# Side-chain swaps in a minibinder against 6-pyruvoyl tetrahydrobiopterin synthase

The target was 6-pyruvoyl tetrahydrobiopterin synthase from Astigmata.

Target sequence: MSTIKPLIYLTRIEKFSSAHRLFNQHYNDERKNVDTFGKCTNIHGHNYTLEVTIKGPVNERTGMVMNIVDLKKIIEDNVLNLLDHKYIDKDVEYFFDNGQSPVISTSENICIFIWQQIVKHLPNTVKLHCIKLHETDKNKVKYYGESV

Starting binder: GGGSAVARARAILDKDPDPEEDFRAFRELLRELAASGSPEAKELLEALLRLLESPIVRNIMIYQIARGPDVSPAMKERLKEILAEVEAEIAASQ

Modelled complex:
Amino acid sequence: MSTIKPLIYLTRIEKFSSAHRLFNQHYNDERKNVDTFGKCTNIHGHNYTLEVTIKGPVNERTGMVMNIVDLKKIIEDNVLNLLDHKYIDKDVEYFFDNGQSPVISTSENICIFIWQQIVKHLPNTVKLHCIKLHETDKNKVKYYGESV
Amino acid sequence: GGGSAVARARAILDKDPDPEEDFRAFRELLRELAASGSPEAKELLEALLRLLESPIVRNIMIYQIARGPDVSPAMKERLKEILAEVEAEIAASQ
């Protein structure tokens, strides 16, 4: 029997809606926020599209990389339940200013947060490959779990 | 109290408010109005929702209010109608 196992990339796509603003409450000059973030200092909302890509070998007994129902549940429980129909800056603890430097709710930081929420719940047989977050049809961010 | 919610809603509408400044307080006021069944509370709730210029933000607020405690039956029906209108507005803007 061959020991070569194909590596498969599997993507699950989900949608959610969130409100947020880009604001640093610790700037000592209120104009600094407007200079930095412009109109994004006001509450606004996005209908996000989330792509979660995992990779792994095909399990010979099931024919699957991972059961997609299990992946769906991981995303629902750890991402969608926290972000969907939420005002991120007030309703999500990771982004809520607790008296320290806030994590500003940019698409970049939301993408990193989603990675962190998913990676710790995946089975050891697969790896998280990529989180891609579409803020609009034209504005997208991707995170591969990499650091510089 | 209930009378306090109506008075606070009228004061907000008279002063050109910023709902962002205290989002949680604004949400709670809307929930208090939604718990009433009065025509006055309904009109005030609808006027306050229009302060949220983004239809996506308005959609989210309506969703949150409708899932709150003690929403009156009359208001529940009206919130469903408003939600459908906002969803149509979002779809038309795409």

Nothing was measured at the bench; all structures and outcomes here were computed predictions.

## 1. Glu20→Gln, Asn59→Leu

The binder's Glu20, in a loop, lay against target Asn42 and Ile43, while its Asn59, in helix 4, hydrogen-bonded to target His85. When both swaps were introduced, predicted binding improved, and this design became the template for further swaps.

Gln20 kept the old contacts, including a hydrogen bond to the target's Ile43 backbone, and Leu59 traded its hydrogen bond for packing. Either shedding a charge or adding nonpolar contact could have helped.

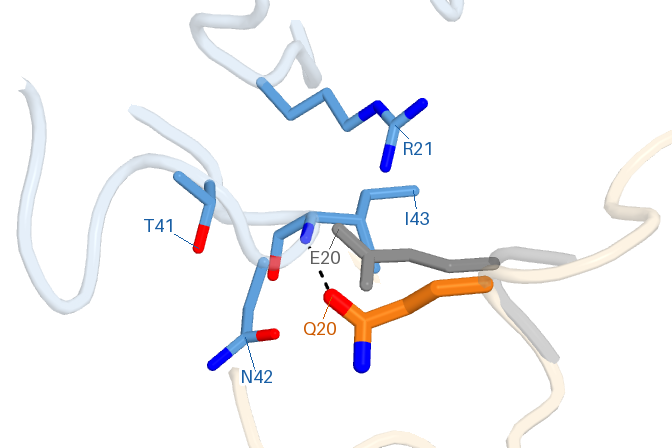
Glu20→Gln beside target Asn42 and Ile43, with the old side chain gray, the new one orange and target residues blue. Only one of the repeated predictions is pictured each time, with dashes for its possible hydrogen bonds; the text follows the consensus of the predictions, so the two can differ.

## 2. Phe23→Leu

Phe23, in binder helix 2, rested on target Ile43 and Tyr87. The leucine variant was predicted to bind about as well, so the template stayed unchanged.

Leucine reached the same partners, and binder Val57 and Ile60 picked up contacts with target Tyr87. The aromatic ring was apparently dispensable.

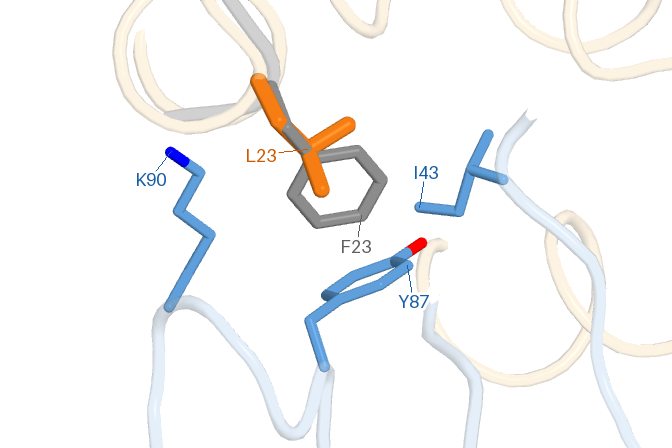
Phe23→Leu beside target Ile43, Tyr87 and Lys90.

## 3. Arg27→Asn, Tyr63→Arg

Binder Arg27 (helix 2) formed a salt bridge with target Asp91, and binder Tyr63 (helix 4) leaned on target His85. As far as predicted binding went, the pair was highly detrimental.

The binder could no longer be placed reliably. Asparagine cannot form a salt bridge and arginine lacks an aromatic ring, so either loss might have been responsible.

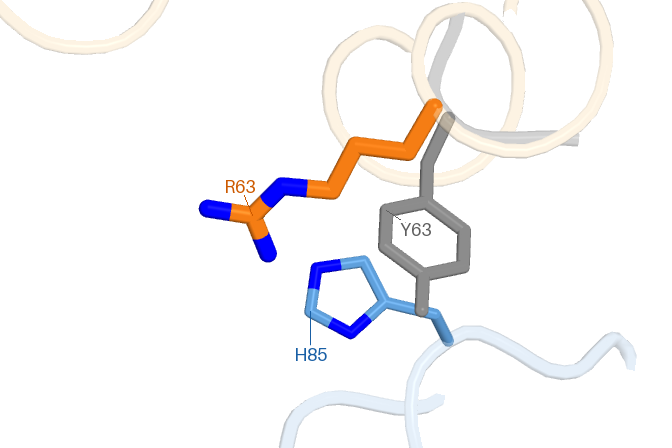
Tyr63→Arg near target His85, overlaid on the template's pose.

## 4. Phe23→Leu, Arg24→Glu, Ser54→Leu, Ile56→Ala

Alongside Phe23 in binder helix 2, Arg24 hydrogen-bonded to the target's Lys90 backbone and touched its Phe96. The binder's loop residue Ser54 grazed target His44 and Gly45, and its Ile56, in helix 4, covered target Gly45 and His46. The set appeared severely detrimental to modelled binding.

No dependable arrangement emerged. I suspected lost packing at position 56, since alanine offers little surface, but that swap was never tested alone.

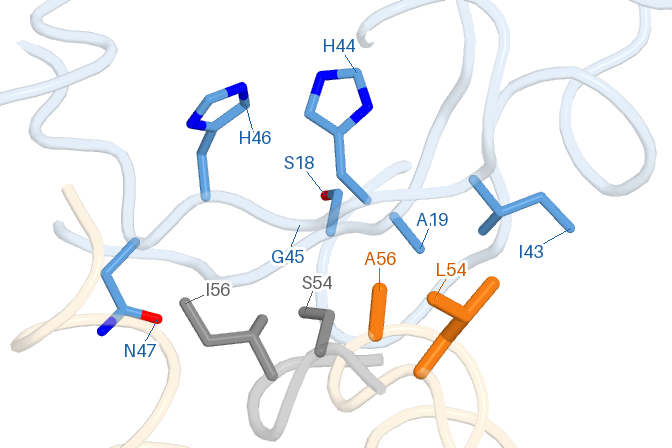
Ile56→Ala and Ser54→Leu near target His44, Gly45 and His46.

## 5. Arg27→Lys, Ser54→Leu, Leu59→Phe, Ile60→Val

Binder Ile60, in helix 4, sat among target Ser18, Ala19, His85 and Lys86. Binder Leu59 also touched that histidine, while Arg27 held its salt bridge and Ser54 skimmed the surface. The way I saw it, these swaps were a loss for predicted binding.

The binder shifted: its Lys27 and Phe59 found no lasting partners, Leu54 met target Gly45 and His46, and Val60 moved to target Ile43 and Tyr87. Even swaps that preserve charge or hydrophobicity change reach, which may have unseated it.

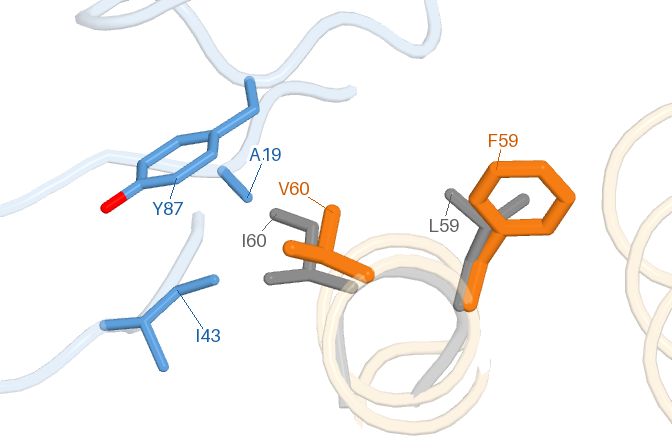
Ile60→Val and Leu59→Phe near target Ala19, Ile43 and Tyr87, with the old binder overlaid on the new pose.

## 6. Val57→Arg

Val57, in binder helix 4, nestled against target Ile43 and His44. Now, when it came to arginine here, predicted binding got much worse.

This swap alone left the binder's placement uncertain. A long, charged side chain probably had no room so close to the target.

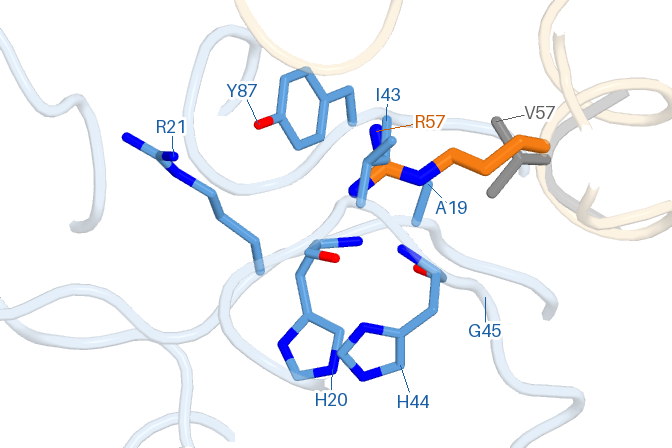
Val57→Arg near target Ile43, His44 and Tyr87, overlaid on the template's pose.

## 7. Arg27→Lys, Leu59→Met, Ile60→His, Gln94→Gly

Binder Arg27 paired with target Asp91, binder Leu59 and Ile60 both met target His85, and the binder's terminal Gln94 brushed target Asn47. When these swaps entered the template, computed binding weakened sharply.

The complex was too uncertain to interpret. A polar ring may have fitted poorly in isoleucine's place, although Arg27→Lys, shared with step 5, was also a suspect.

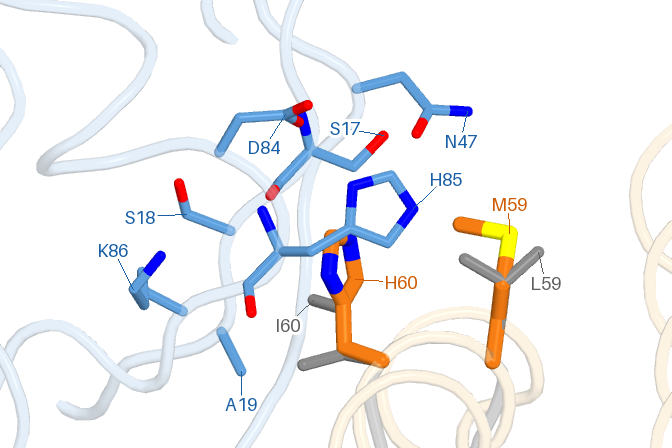
Ile60→His and Leu59→Met near target Ser18, Ala19 and His85, overlaid on the template's pose.

## 8. Phe23→Leu, Arg24→Glu, Ser54→Asn, Leu59→Asn

On the binder, Phe23 touched target Ile43 and Tyr87, Arg24 reached target Lys90 and Phe96, Ser54 made only glancing contact, and Leu59 met target His85. This variant was predicted to bind better and became the template.

Leu23 kept its partners, Glu24 lay against target Lys90, Asn54 remained peripheral, and Asn59 restored the original hydrogen bond. Glutamate might have suited the lysine's positive charge, though no salt bridge appeared and no swap could be credited alone. The first two swaps also featured in step 4, casting further suspicion on Ser54→Leu and Ile56→Ala there.

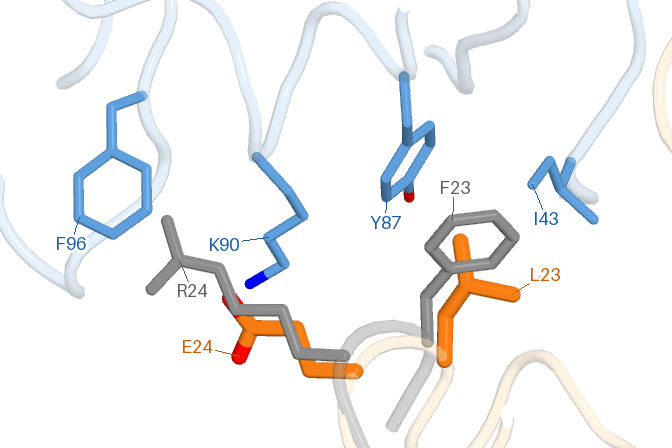
Phe23→Leu and Arg24→Glu beside target Ile43, Tyr87, Lys90 and Phe96.

## 9. Leu23→Val, Ile56→Glu

Binder Leu23 contacted target Ile43 and Tyr87, and binder Ile56 covered target Gly45 and His46. As far as modelled binding went, the pair was very damaging.

No trustworthy placement remained. Burying glutamate's charge would likely have been costly, and valine may have been too short.

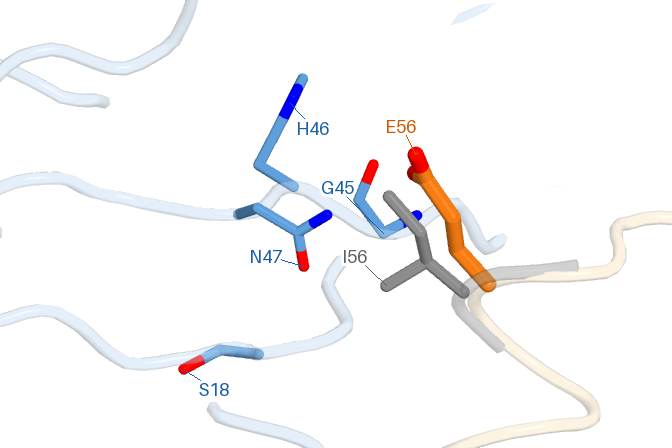
Ile56→Glu beside target Gly45 and His46.

## 10. Glu24→Tyr, Ile56→Lys, Tyr63→Leu, Gln64→His

Gln64, in binder helix 4, hydrogen-bonded to the target's Asp91 and His85 backbone. Binder Glu24, Ile56 and Tyr63 rested on target Lys90, Gly45–His46 and His85, respectively. The combination appeared strongly detrimental to predicted binding.

The binder found no convincing position. Disturbing packing and hydrogen bonds together was plausibly too much, but the causes could not be separated.

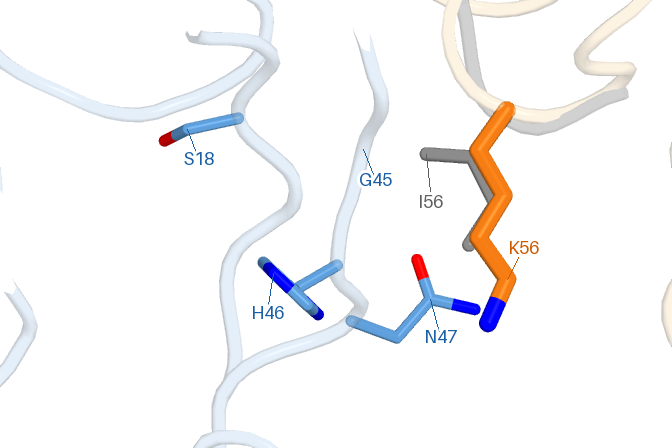
Ile56→Lys near target Gly45 and His46, overlaid on the template's pose.

## 11. Tyr63→Ala

Binder Tyr63 lay against target His85. The way I saw it, alanine was a large loss for predicted binding.

Ala63 hardly reached the histidine, and binder Glu24 lost contact with target Lys90. The broad aromatic ring had probably helped steady the wider interface.

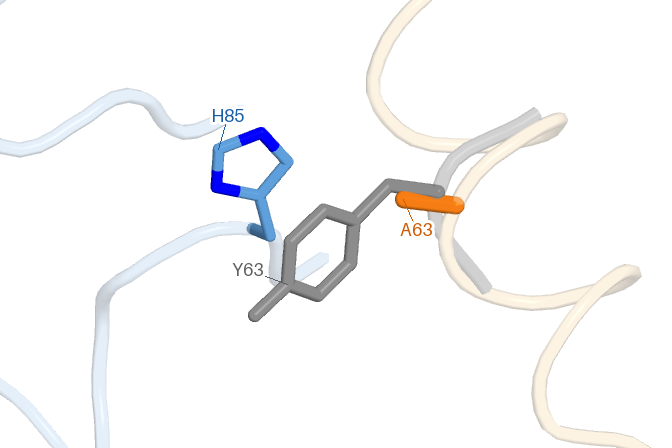
Tyr63→Ala beside target His85.

## 12. Ile56→Pro

Binder Ile56 spanned target Gly45 and His46. When it came to proline, expected binding got worse.

Pro56 held on to the glycine but lost the histidine, suggesting that its compact ring lacked isoleucine's reach.

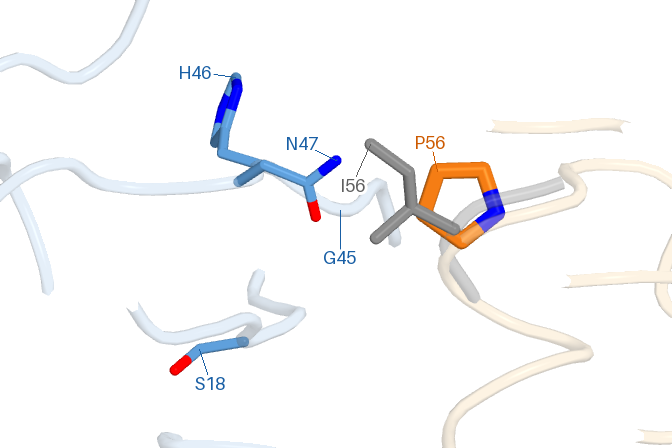
Ile56→Pro beside target Gly45 and His46.

## 13. Val57→Ala

Binder Val57 pressed against target Ile43 and His44. When alanine was introduced, predicted binding improved, giving a new template.

Ala57 still touched target His44, and its backbone hydrogen-bonded to target Tyr87. Binder Asn54 gained a hydrogen bond to the target's Gly45 backbone and binder Ile60 reached target Ser17, although binder Asn59 lost its bond to target His85. The smaller side chain probably let the helix settle more snugly, consistent with arginine's effect in step 6.

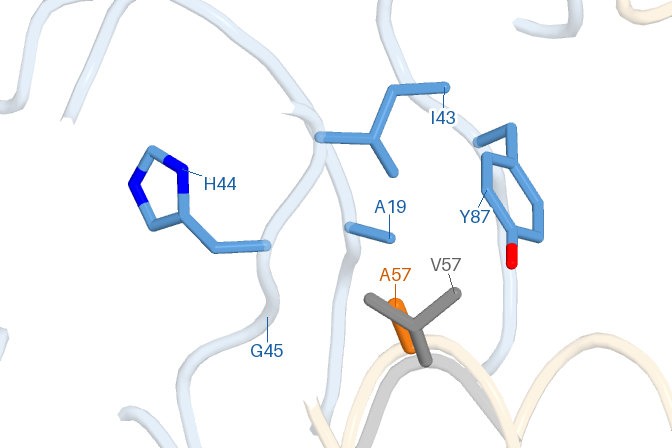
Val57→Ala beside target Ile43, His44 and Tyr87.

## 14. Gln20→Arg, Leu23→Phe, Ala57→Tyr, Ile60→Thr

Binder Gln20 hydrogen-bonded to target Asn42 and Ile43. Binder Leu23, Ala57 and Ile60 all contacted target Tyr87, with Ile60 also covering target Ser17 through Ala19. The variant was predicted to bind far worse.

Its position was unresolved. Phenylalanine had been tolerated earlier, so crowding by tyrosine, lost nonpolar surface at 60 or disrupted hydrogen bonds at 20 seemed likelier causes.

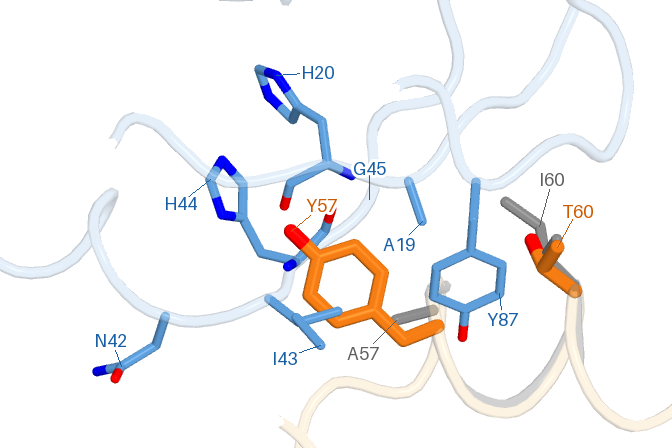
Ile60→Thr and Ala57→Tyr near target Ala19, His44 and Tyr87, overlaid on the template's pose.

## 15. Leu52→Met, Tyr63→Glu

The binder's loop residue Leu52 grazed target Tyr87, and its Tyr63 leaned on target His85. For computed binding, the pair was highly detrimental.

Both replacements kept those partners, so the contacts did not explain the drop. Step 11 suggested that losing the aromatic ring mattered.

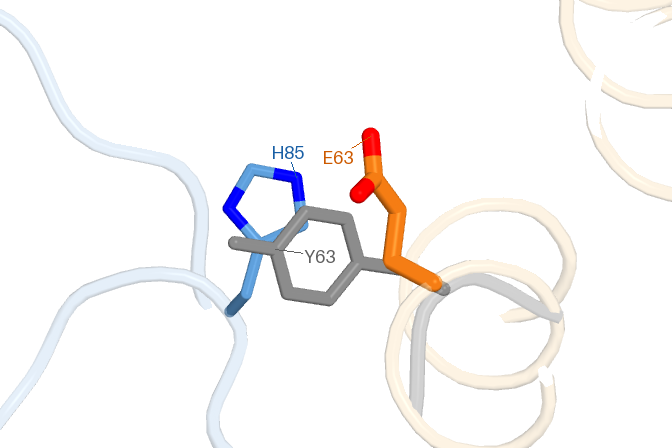
Tyr63→Glu beside target His85.

## 16. Gln20→Glu, Glu24→Arg, Asn54→Ser, Ala57→Val

Binder Gln20, Asn54 and Ala57 hydrogen-bonded to target Asn42–Ile43, Gly45 and Tyr87, respectively, while binder Glu24 now only brushed target Lys90. Restoring the starting residues appeared severely detrimental to predicted binding.

No reliable complex emerged. Together, the reversions probably undid the close fit and its supporting hydrogen bonds.

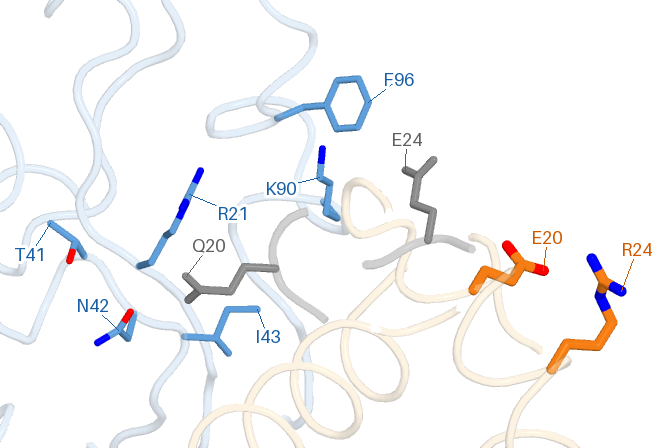
Gln20→Glu and Glu24→Arg near target Asn42, Ile43 and Lys90, overlaid on the template's pose.

## The best design and what the target wanted

The step 13 design was best overall, with far better predicted binding than the start and a confidently modelled interface.

Final binder: GGGSAVARARAILDKDPDPQEDLEAFRELLRELAASGSPEAKELLEALLRLLENPIARNIMIYQIARGPDVSPAMKERLKEILAEVEAEIAASQ

It carried Glu20→Gln, Phe23→Leu, Arg24→Glu, Ser54→Asn and Val57→Ala.

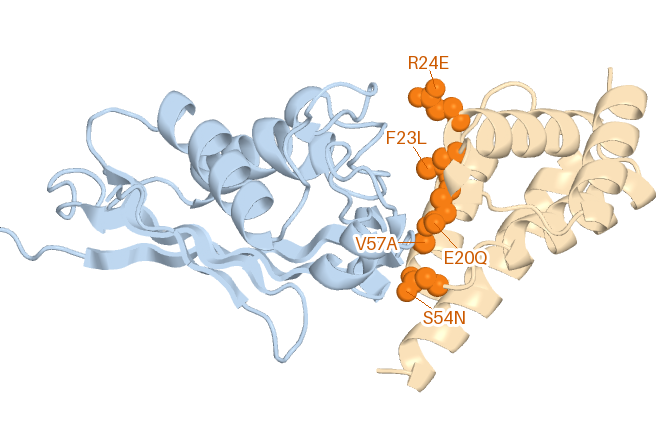
The final complex, with the target pale blue, the binder pale orange and side chains differing from the start as orange spheres.

The clearest predicted preferences came from single swaps in binder helix 4: isoleucine at 56 across target Gly45 and His46, a small alanine at 57 against target His44, and an aromatic tyrosine at 63 on target His85. At binder position 23, either leucine or phenylalanine served.

With less certainty, since they changed only in groups, the predictions favored a hydrophobic Ile60 on the binder, hydrogen-bonding amides at 20, 54 and 64, Arg27 opposite target Asp91, and perhaps Glu24 near target Lys90. They disfavored a bulky residue at 57, a shorter or charged one at 56, and losing the ring at 63, and every combination that replaced binder Arg27 or Ile60 fared worse.